# A minibinder for a phage ABA sandwich domain-containing protein

The target is a phage ABA sandwich domain-containing protein from a Verrucomicrobiota bacterium.

Target sequence: MKETLHQWLARRTQLPGVLACGVRYPDKTSFTQTWSADFPAQALDNALRCMSDAFQVLKINFFPHERARWVYEHAFLYCARRDDGICLGIFTAKDPQTFDAAAVEYLVEEFRLLDNATPKQEAKA

Starting binder: MKKEFFNNIEKSFYYFIYKVLYKRYKKLKKSKKYSSKKQKKKLKKLEKKIEKYKEASKDNKNASVELKN

Co-folded model of the target and the binder:
Amino acid sequence: MKETLHQWLARRTQLPGVLACGVRYPDKTSFTQTWSADFPAQALDNALRCMSDAFQVLKINFFPHERARWVYEHAFLYCARRDDGICLGIFTAKDPQTFDAAAVEYLVEEFRLLDNATPKQEAKA
Amino acid sequence: MKKEFFNNIEKSFYYFIYKVLYKRYKKLKKSKKYSSKKQKKKLKKLEKKIEKYKEASKDNKNASVELKN
């Protein structure tokens, strides 16, 4: 049985220092995971929307960037966009004793290369 | 995290979008492709969009962004 994108996200983002994550689809739906009360799903969804909007602006204006890291006071936000328009966001701690940047970068690259089924099939109960 | 953190995230993305649009605007303004009335109207629309995002961002420069292909 093929692993779904939501199953992959839930399995692969259980890393030290990952606070929350999610994917946002071109149809403007999101799937989120959070391990911190500071990252409620509604706020996370709004952040993913902003991320997706930013990548769309880059694409429409012919900028080639498909990955980014946002540096905030108390967190990193790792962002990526795929060719199919699905975007990934991962919030992490900044303390190198609790957070492994190489592991998260590898996860981002894995996401970009993933060839998964459509989100609508994954959302069916 | 508090609502203030997520408001700062939103503003930081608006600031980023403003900067990207402004960079594009400067390139287009240097180009002689904007000689027609229709193209000049599109440039004016871009100006208004840039101002809108700049205002929405509240000049939130506190986040840095590392871009990659």

Every structure and every effect on binding described here is predicted by computation, not measured.

## The binder's loop and interface helix

The first trial, the binder mutation Ala63Val, is predicted to leave binding about the same. Either side chain at this loop position rests against target Tyr72, and an added contact between binder Ser12 and that tyrosine brings no evident benefit. The starting sequence remains the working design.

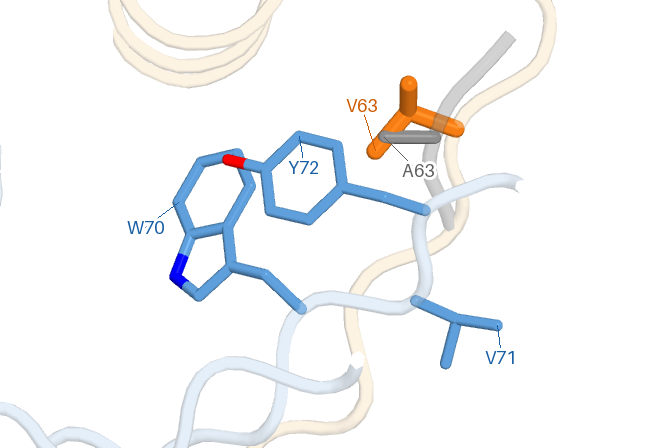
Ala63Val beside target Trp70, Val71 and Tyr72, with the old side chain gray, the new one orange and target residues blue. Dashes in these pictures mark polar contacts in a single prediction; the text follows the consensus of the predictions, so the two can differ.

Leu21Tyr is predicted to improve binding. On the binder's helix, leucine touches only target Val57, whereas tyrosine also reaches Asn61. The longer aromatic side chain probably suits a surface that is part hydrophobic and part polar. Farther away, binder Phe6 gains a contact with target Asp38. Tyr21 joins the working design.

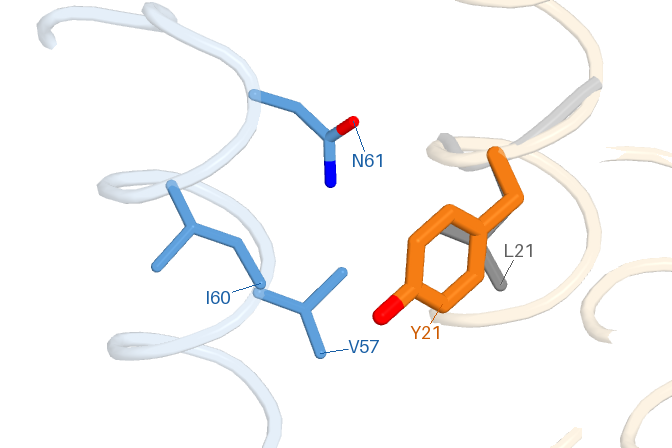
Leu21Tyr with target Val57, Ile60 and Asn61.

With Phe16Leu, the design is less likely to bind, by the model. The phenylalanine, midway along the helix's contact face, spans target Ala54, Leu58 and Trp70, but leucine keeps only Trp70. Hydrophobicity alone seems insufficient without the ring's breadth. The salt bridge from binder Glu10 to target Arg49 also disappears. Phe16 stays.

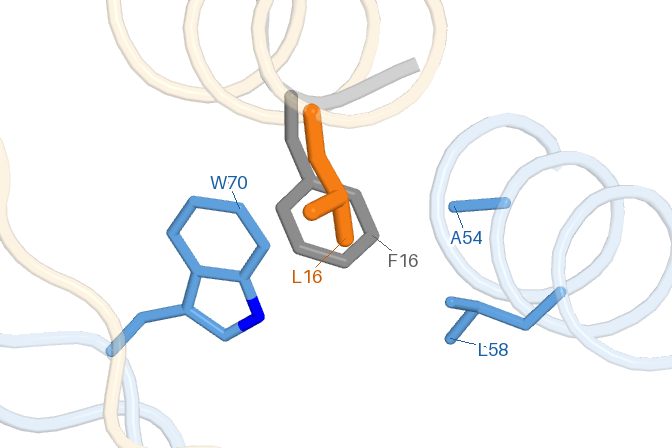
Phe16Leu with target Ala54, Leu58 and Trp70.

## The helix and the paired strand

Phe16Met/Leu67Asn is predicted to impair binding severely. Methionine retains target Leu58 and Trp70 but loses Ala54, while on the binder's strand asparagine touches target His65 as leucine does. Binder Glu10 also loses its polar links to target Asn46 and Arg49. Poorer filling at position 16 and reduced hydrophobicity at 67 may both contribute, and neither mutation is kept.

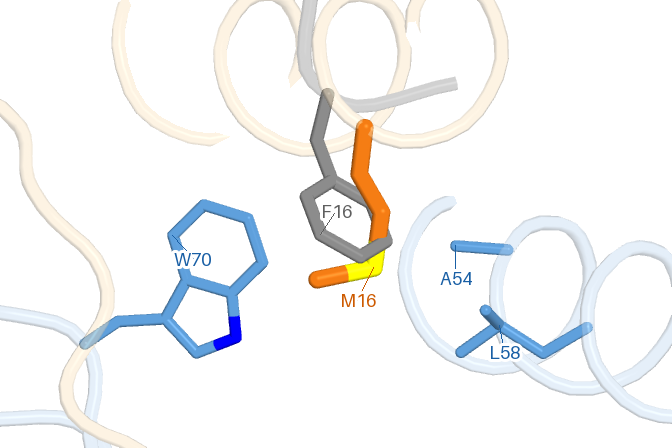
Phe16Met with target Ala54, Leu58 and Trp70.

By the model, Phe16Leu/Lys68Gly is less likely to bind than the working design, and it is dropped. Leu16 again reaches only target Trp70. Glycine preserves the strand's backbone hydrogen bonds to target Glu66 and Arg67, but gives up lysine's packing against Arg67 and its salt bridge to Glu105. Since Phe16Leu is unfavorable alone, the cost of removing the lysine is unclear.

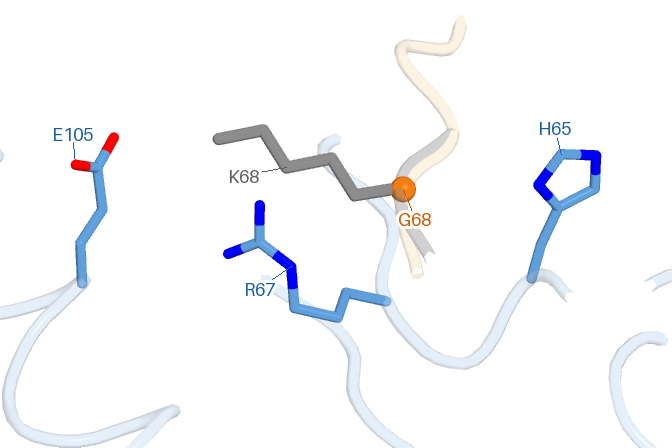
Lys68Gly with target His65, Arg67 and Glu105.

Ser12Asp/Ile17Pro is predicted to impair binding greatly and is discarded. In the working design, Ser12 lies against target Trp70 and hydrogen-bonds to Tyr72, while binder Ile17 covers target Ala54 and Val57. The mutant cannot be placed reliably, so its contacts are unknown. Proline, lacking a backbone amide hydrogen, may disrupt the helix, and aspartate may put a charge in poorly solvated surroundings.

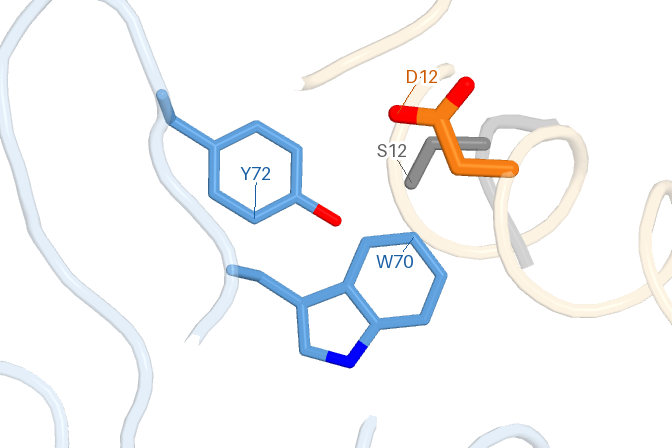
Ser12Asp with target Trp70 and Tyr72.

Predicted binding hardly changes with Glu66Met, so the working design keeps its glutamate. This strand position loses both packing and a salt bridge with target Arg69, yet their backbone hydrogen bond survives. The strand pairing probably matters more here than the charge pair, which must compete with water.

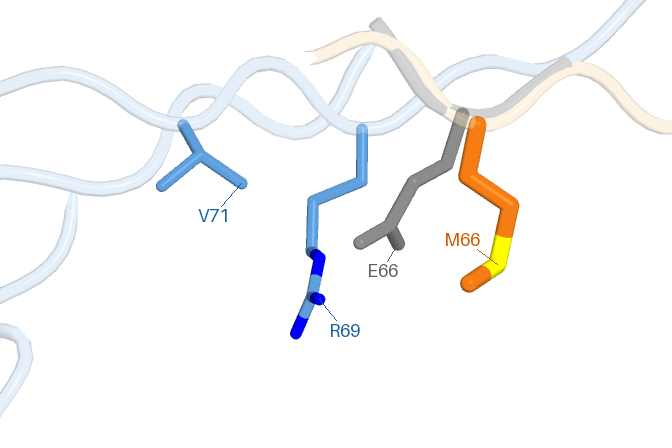
Glu66Met with target Arg69 and Val71.

Asn62His leaves the design about as likely to bind, by the model, and is not adopted. In the loop before the strand, asparagine only grazes target Val71, and histidine only grazes Tyr72. Neither appears to bury enough surface to matter.

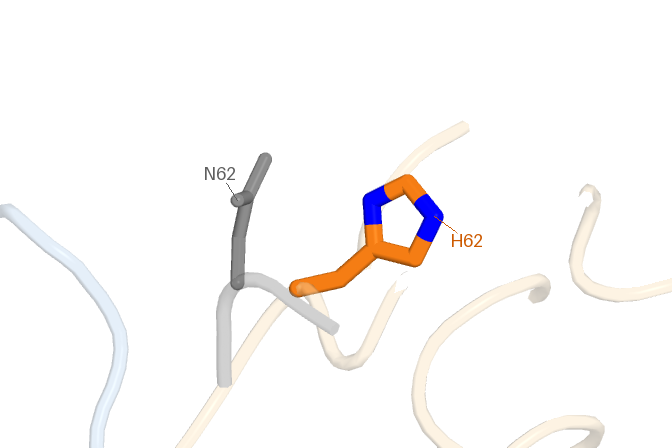
Asn62His, with no target residue close enough to be drawn.

The helix pair Phe13Trp/Lys23Asn is predicted to impair binding sharply. Phe13 sits among target Cys50, Met51, Ala54, Trp70 and Leu77, and tryptophan, although larger, loses Leu77. Asn23 retains little of lysine's contact with target Phe63. The bulky indole may shift the helix, and the short asparagine offers less aliphatic surface, but the trial cannot separate these effects. Both mutations are set aside.

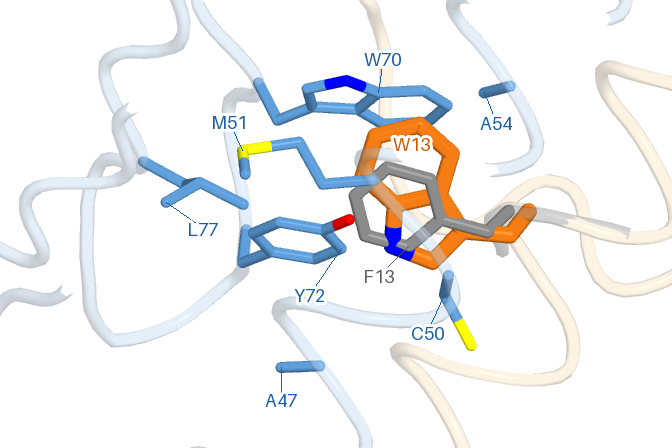
Phe13Trp among target residues including Cys50, Met51, Ala54, Trp70 and Leu77.

Glu66Gly/Asn69His makes the design less likely to bind, by the model, and is not carried forward. Gly66 keeps only the backbone hydrogen bond to target Arg69. At the binder's end, His69 maintains contact with target Pro64 and adds a backbone hydrogen bond to Arg67. Because Glu66Met loses the same side-chain contacts harmlessly, the likelier causes are glycine's flexibility in a strand, the histidine, or both.

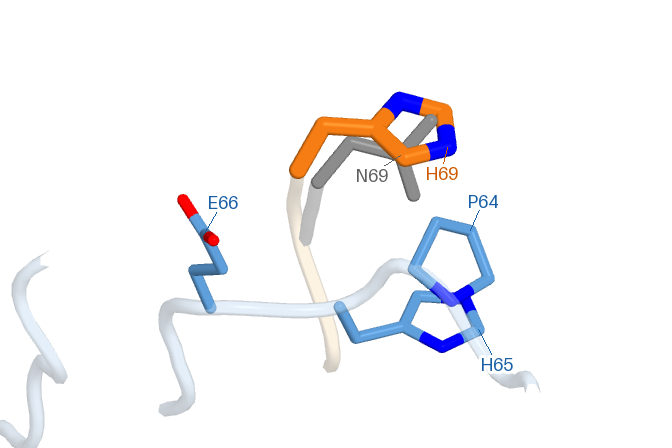
Asn69His with target Pro64, His65 and Glu66.

## The flanks of the interface

Val20Leu/Lys23Val is predicted to impair binding strongly. Leu20 meets the same target residues as valine, Val57, Leu58 and Phe63, while binder Val23 scarcely reaches Phe63. Nearby, binder Tyr21 loses target Asn61, and binder Arg24 loses target Phe62. Crowding at 20 or a short, branched residue at 23 could unsettle this stretch of helix. The working design is unchanged.

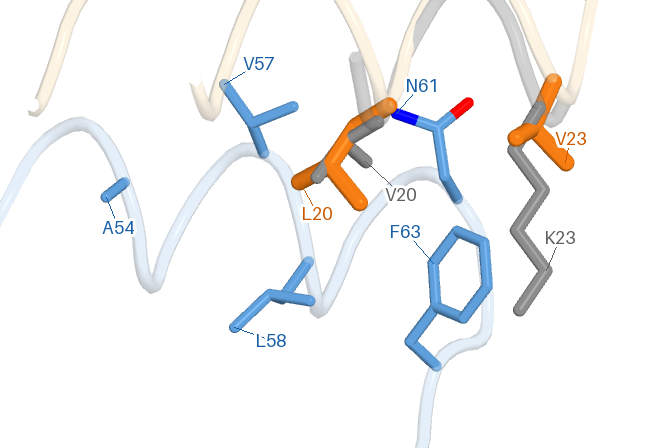
Val20Leu/Lys23Val with target Ala54, Val57, Leu58, Asn61 and Phe63.

With Tyr21Pro, the design is far less likely to bind, by the model. Tyrosine lies across target Val57 and Asn61, whereas the proline variant yields no trustworthy arrangement of the complex. A distorted helix, on top of the missing ring, is a plausible cause. Tyr21 stays.

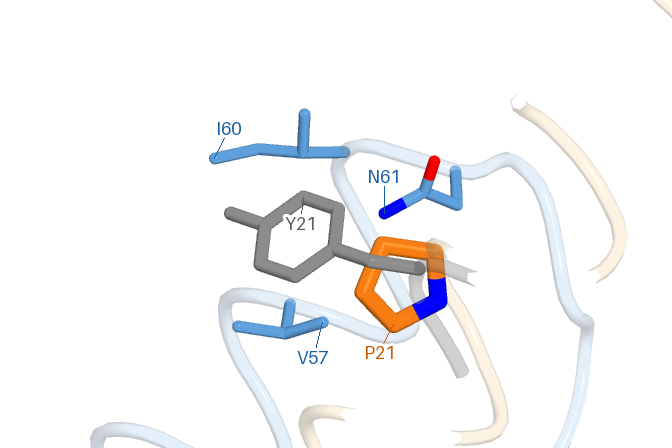
Tyr21Pro with target Val57, Ile60 and Asn61.

Phe5Leu, near the start of the helix, is predicted to have little effect on binding. Phenylalanine contacts target Phe39 and Tyr72, while leucine merely brushes Asp38. The contacts do not explain why this loss is tolerated, and the working design retains Phe5.

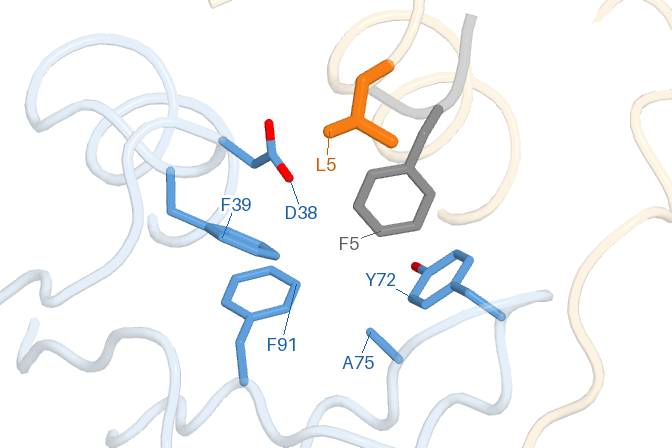
Phe5Leu with target Asp38, Phe39, Tyr72, Ala75 and Phe91.

Ser64Asp is about as likely to bind as the working design, by the model, and is not taken up. Both residues pair with target Val71 through a backbone hydrogen bond, which presumably depends little on the choice between these side chains.

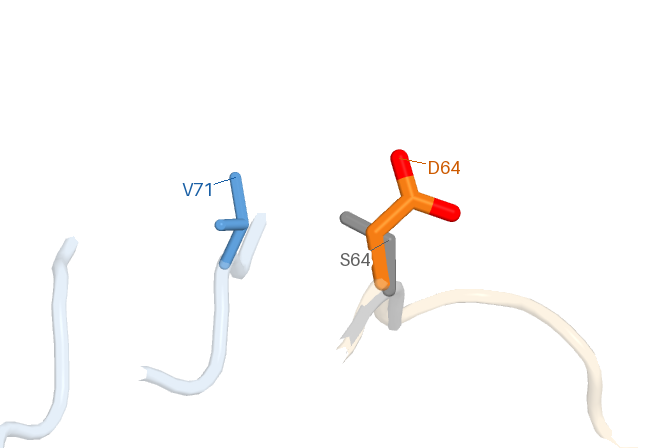
Ser64Asp with target Val71.

Tyr21Asn is predicted to impair binding. Asparagine forms a hydrogen bond to target Asn61 but gives up the ring's packing against both Val57 and Asn61. Together with the leucine comparison, this suggests that covering both residues is worth more than one polar bond. The tyrosine is retained.

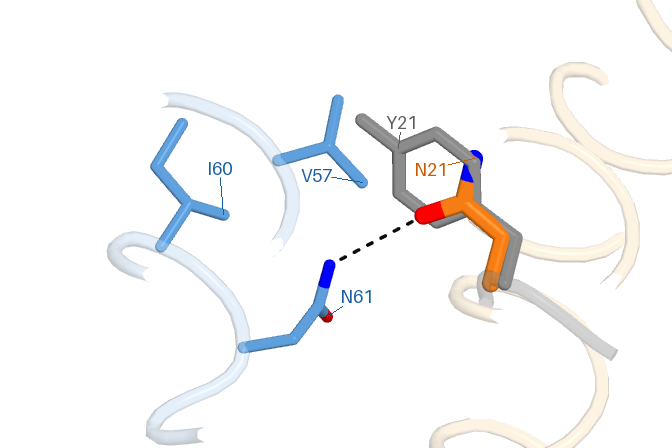
Tyr21Asn with target Val57, Ile60 and Asn61.

One helical turn along, Arg24Met leaves the design less likely to bind, by the model. Arginine lies against target Asn61 and Phe62, and methionine keeps only Asn61. Binder Val20 and Tyr21 also lose target Leu58 and Asn61, respectively. Arginine's length and flat guanidinium group may suit the aromatic Phe62 and steady the neighboring contacts. Arg24 stays.

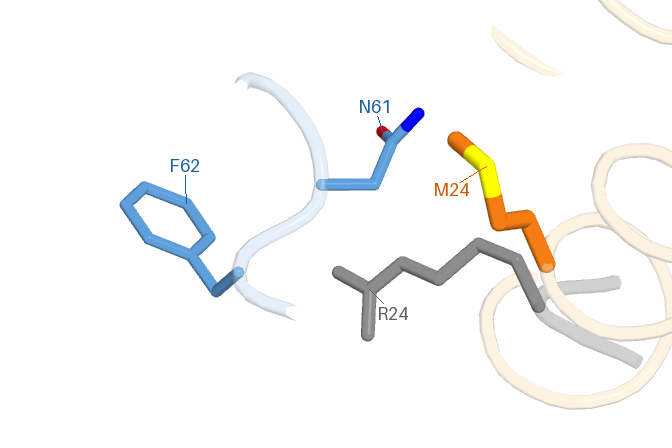
Arg24Met with target Asn61 and Phe62.

Phe6Trp/Phe13Ala is predicted to improve binding. Early in the helix, Trp6 keeps target Phe39 and Ala43 and trades Asp38 and Pro40 for Phe91. Ala13 retains only target Cys50 from phenylalanine's broad hydrophobic patch. Elsewhere, binder Met1 gains a backbone hydrogen bond to target Asp38, and binder Phe5 gains target Ala75 and Phe91. Binder Glu10 loses its salt bridge to target Arg49, and binder Ser12 its contact with target Trp70.

A small residue at 13 may let the helix settle so that its first turns meet the target's aromatic surface more closely. Neither mutation is tested alone, however, so the credit belongs to the pair, and both enter the working design.

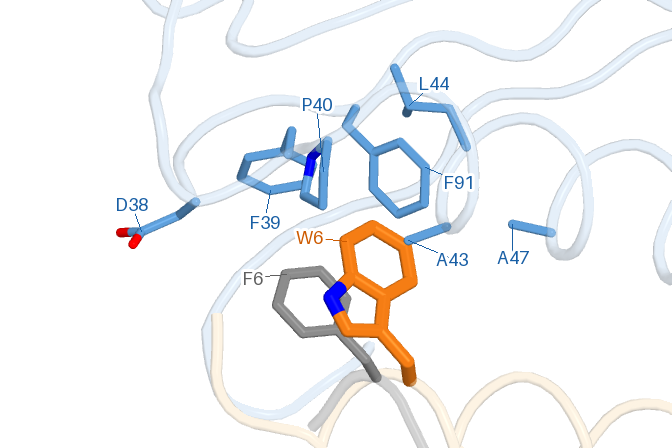
Phe6Trp among target residues including Asp38, Phe39, Pro40, Ala43 and Phe91.

## The whole interface

The best design overall carries Phe6Trp/Phe13Ala/Leu21Tyr. By the model, it is far more likely to bind than the starting binder, and its interface is predicted with confidence.

Final binder: MKKEFWNNIEKSAYYFIYKVYYKRYKKLKKSKKYSSKKQKKKLKKLEKKIEKYKEASKDNKNASVELKN

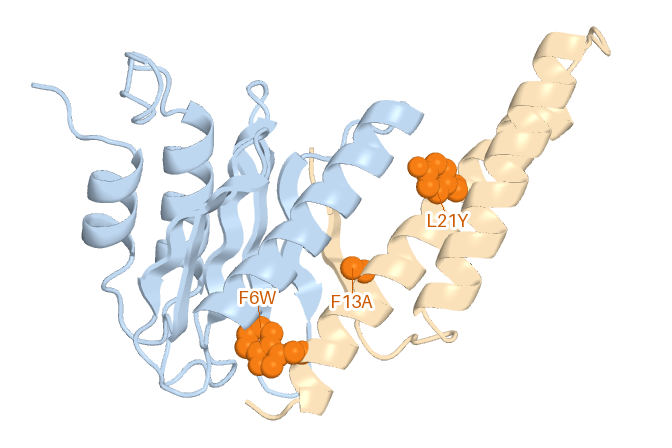
The final complex, with the target pale blue, the binder pale orange and the side chains changed by Phe6Trp/Phe13Ala/Leu21Tyr as orange spheres.

The predictions favor a helix with a broad hydrophobic face, alongside a strand that pairs with the target's backbone. On the helix, they prefer phenylalanine at 16 against target Ala54, Leu58 and Trp70, tyrosine at 21 across target Val57 and Asn61, and arginine at 24 reaching target Phe62. They also favor a large aromatic at 6, facing target Phe39 and Phe91, when it comes with a small residue at 13.

On the strand, binder positions 64, 66 and 68 supply backbone hydrogen bonds, and the first two tolerate some change of side chain. The substitutions tried at loop positions 62 and 63 make little difference.

The predictions argue against proline in the helix and against smaller side chains at 16, 21 or 24. Glycine in the strand, asparagine at 67, aspartate at 12, extra bulk at 13 or 20 and a shorter side chain at 23 also call for caution, though the evidence against each comes only from paired mutations.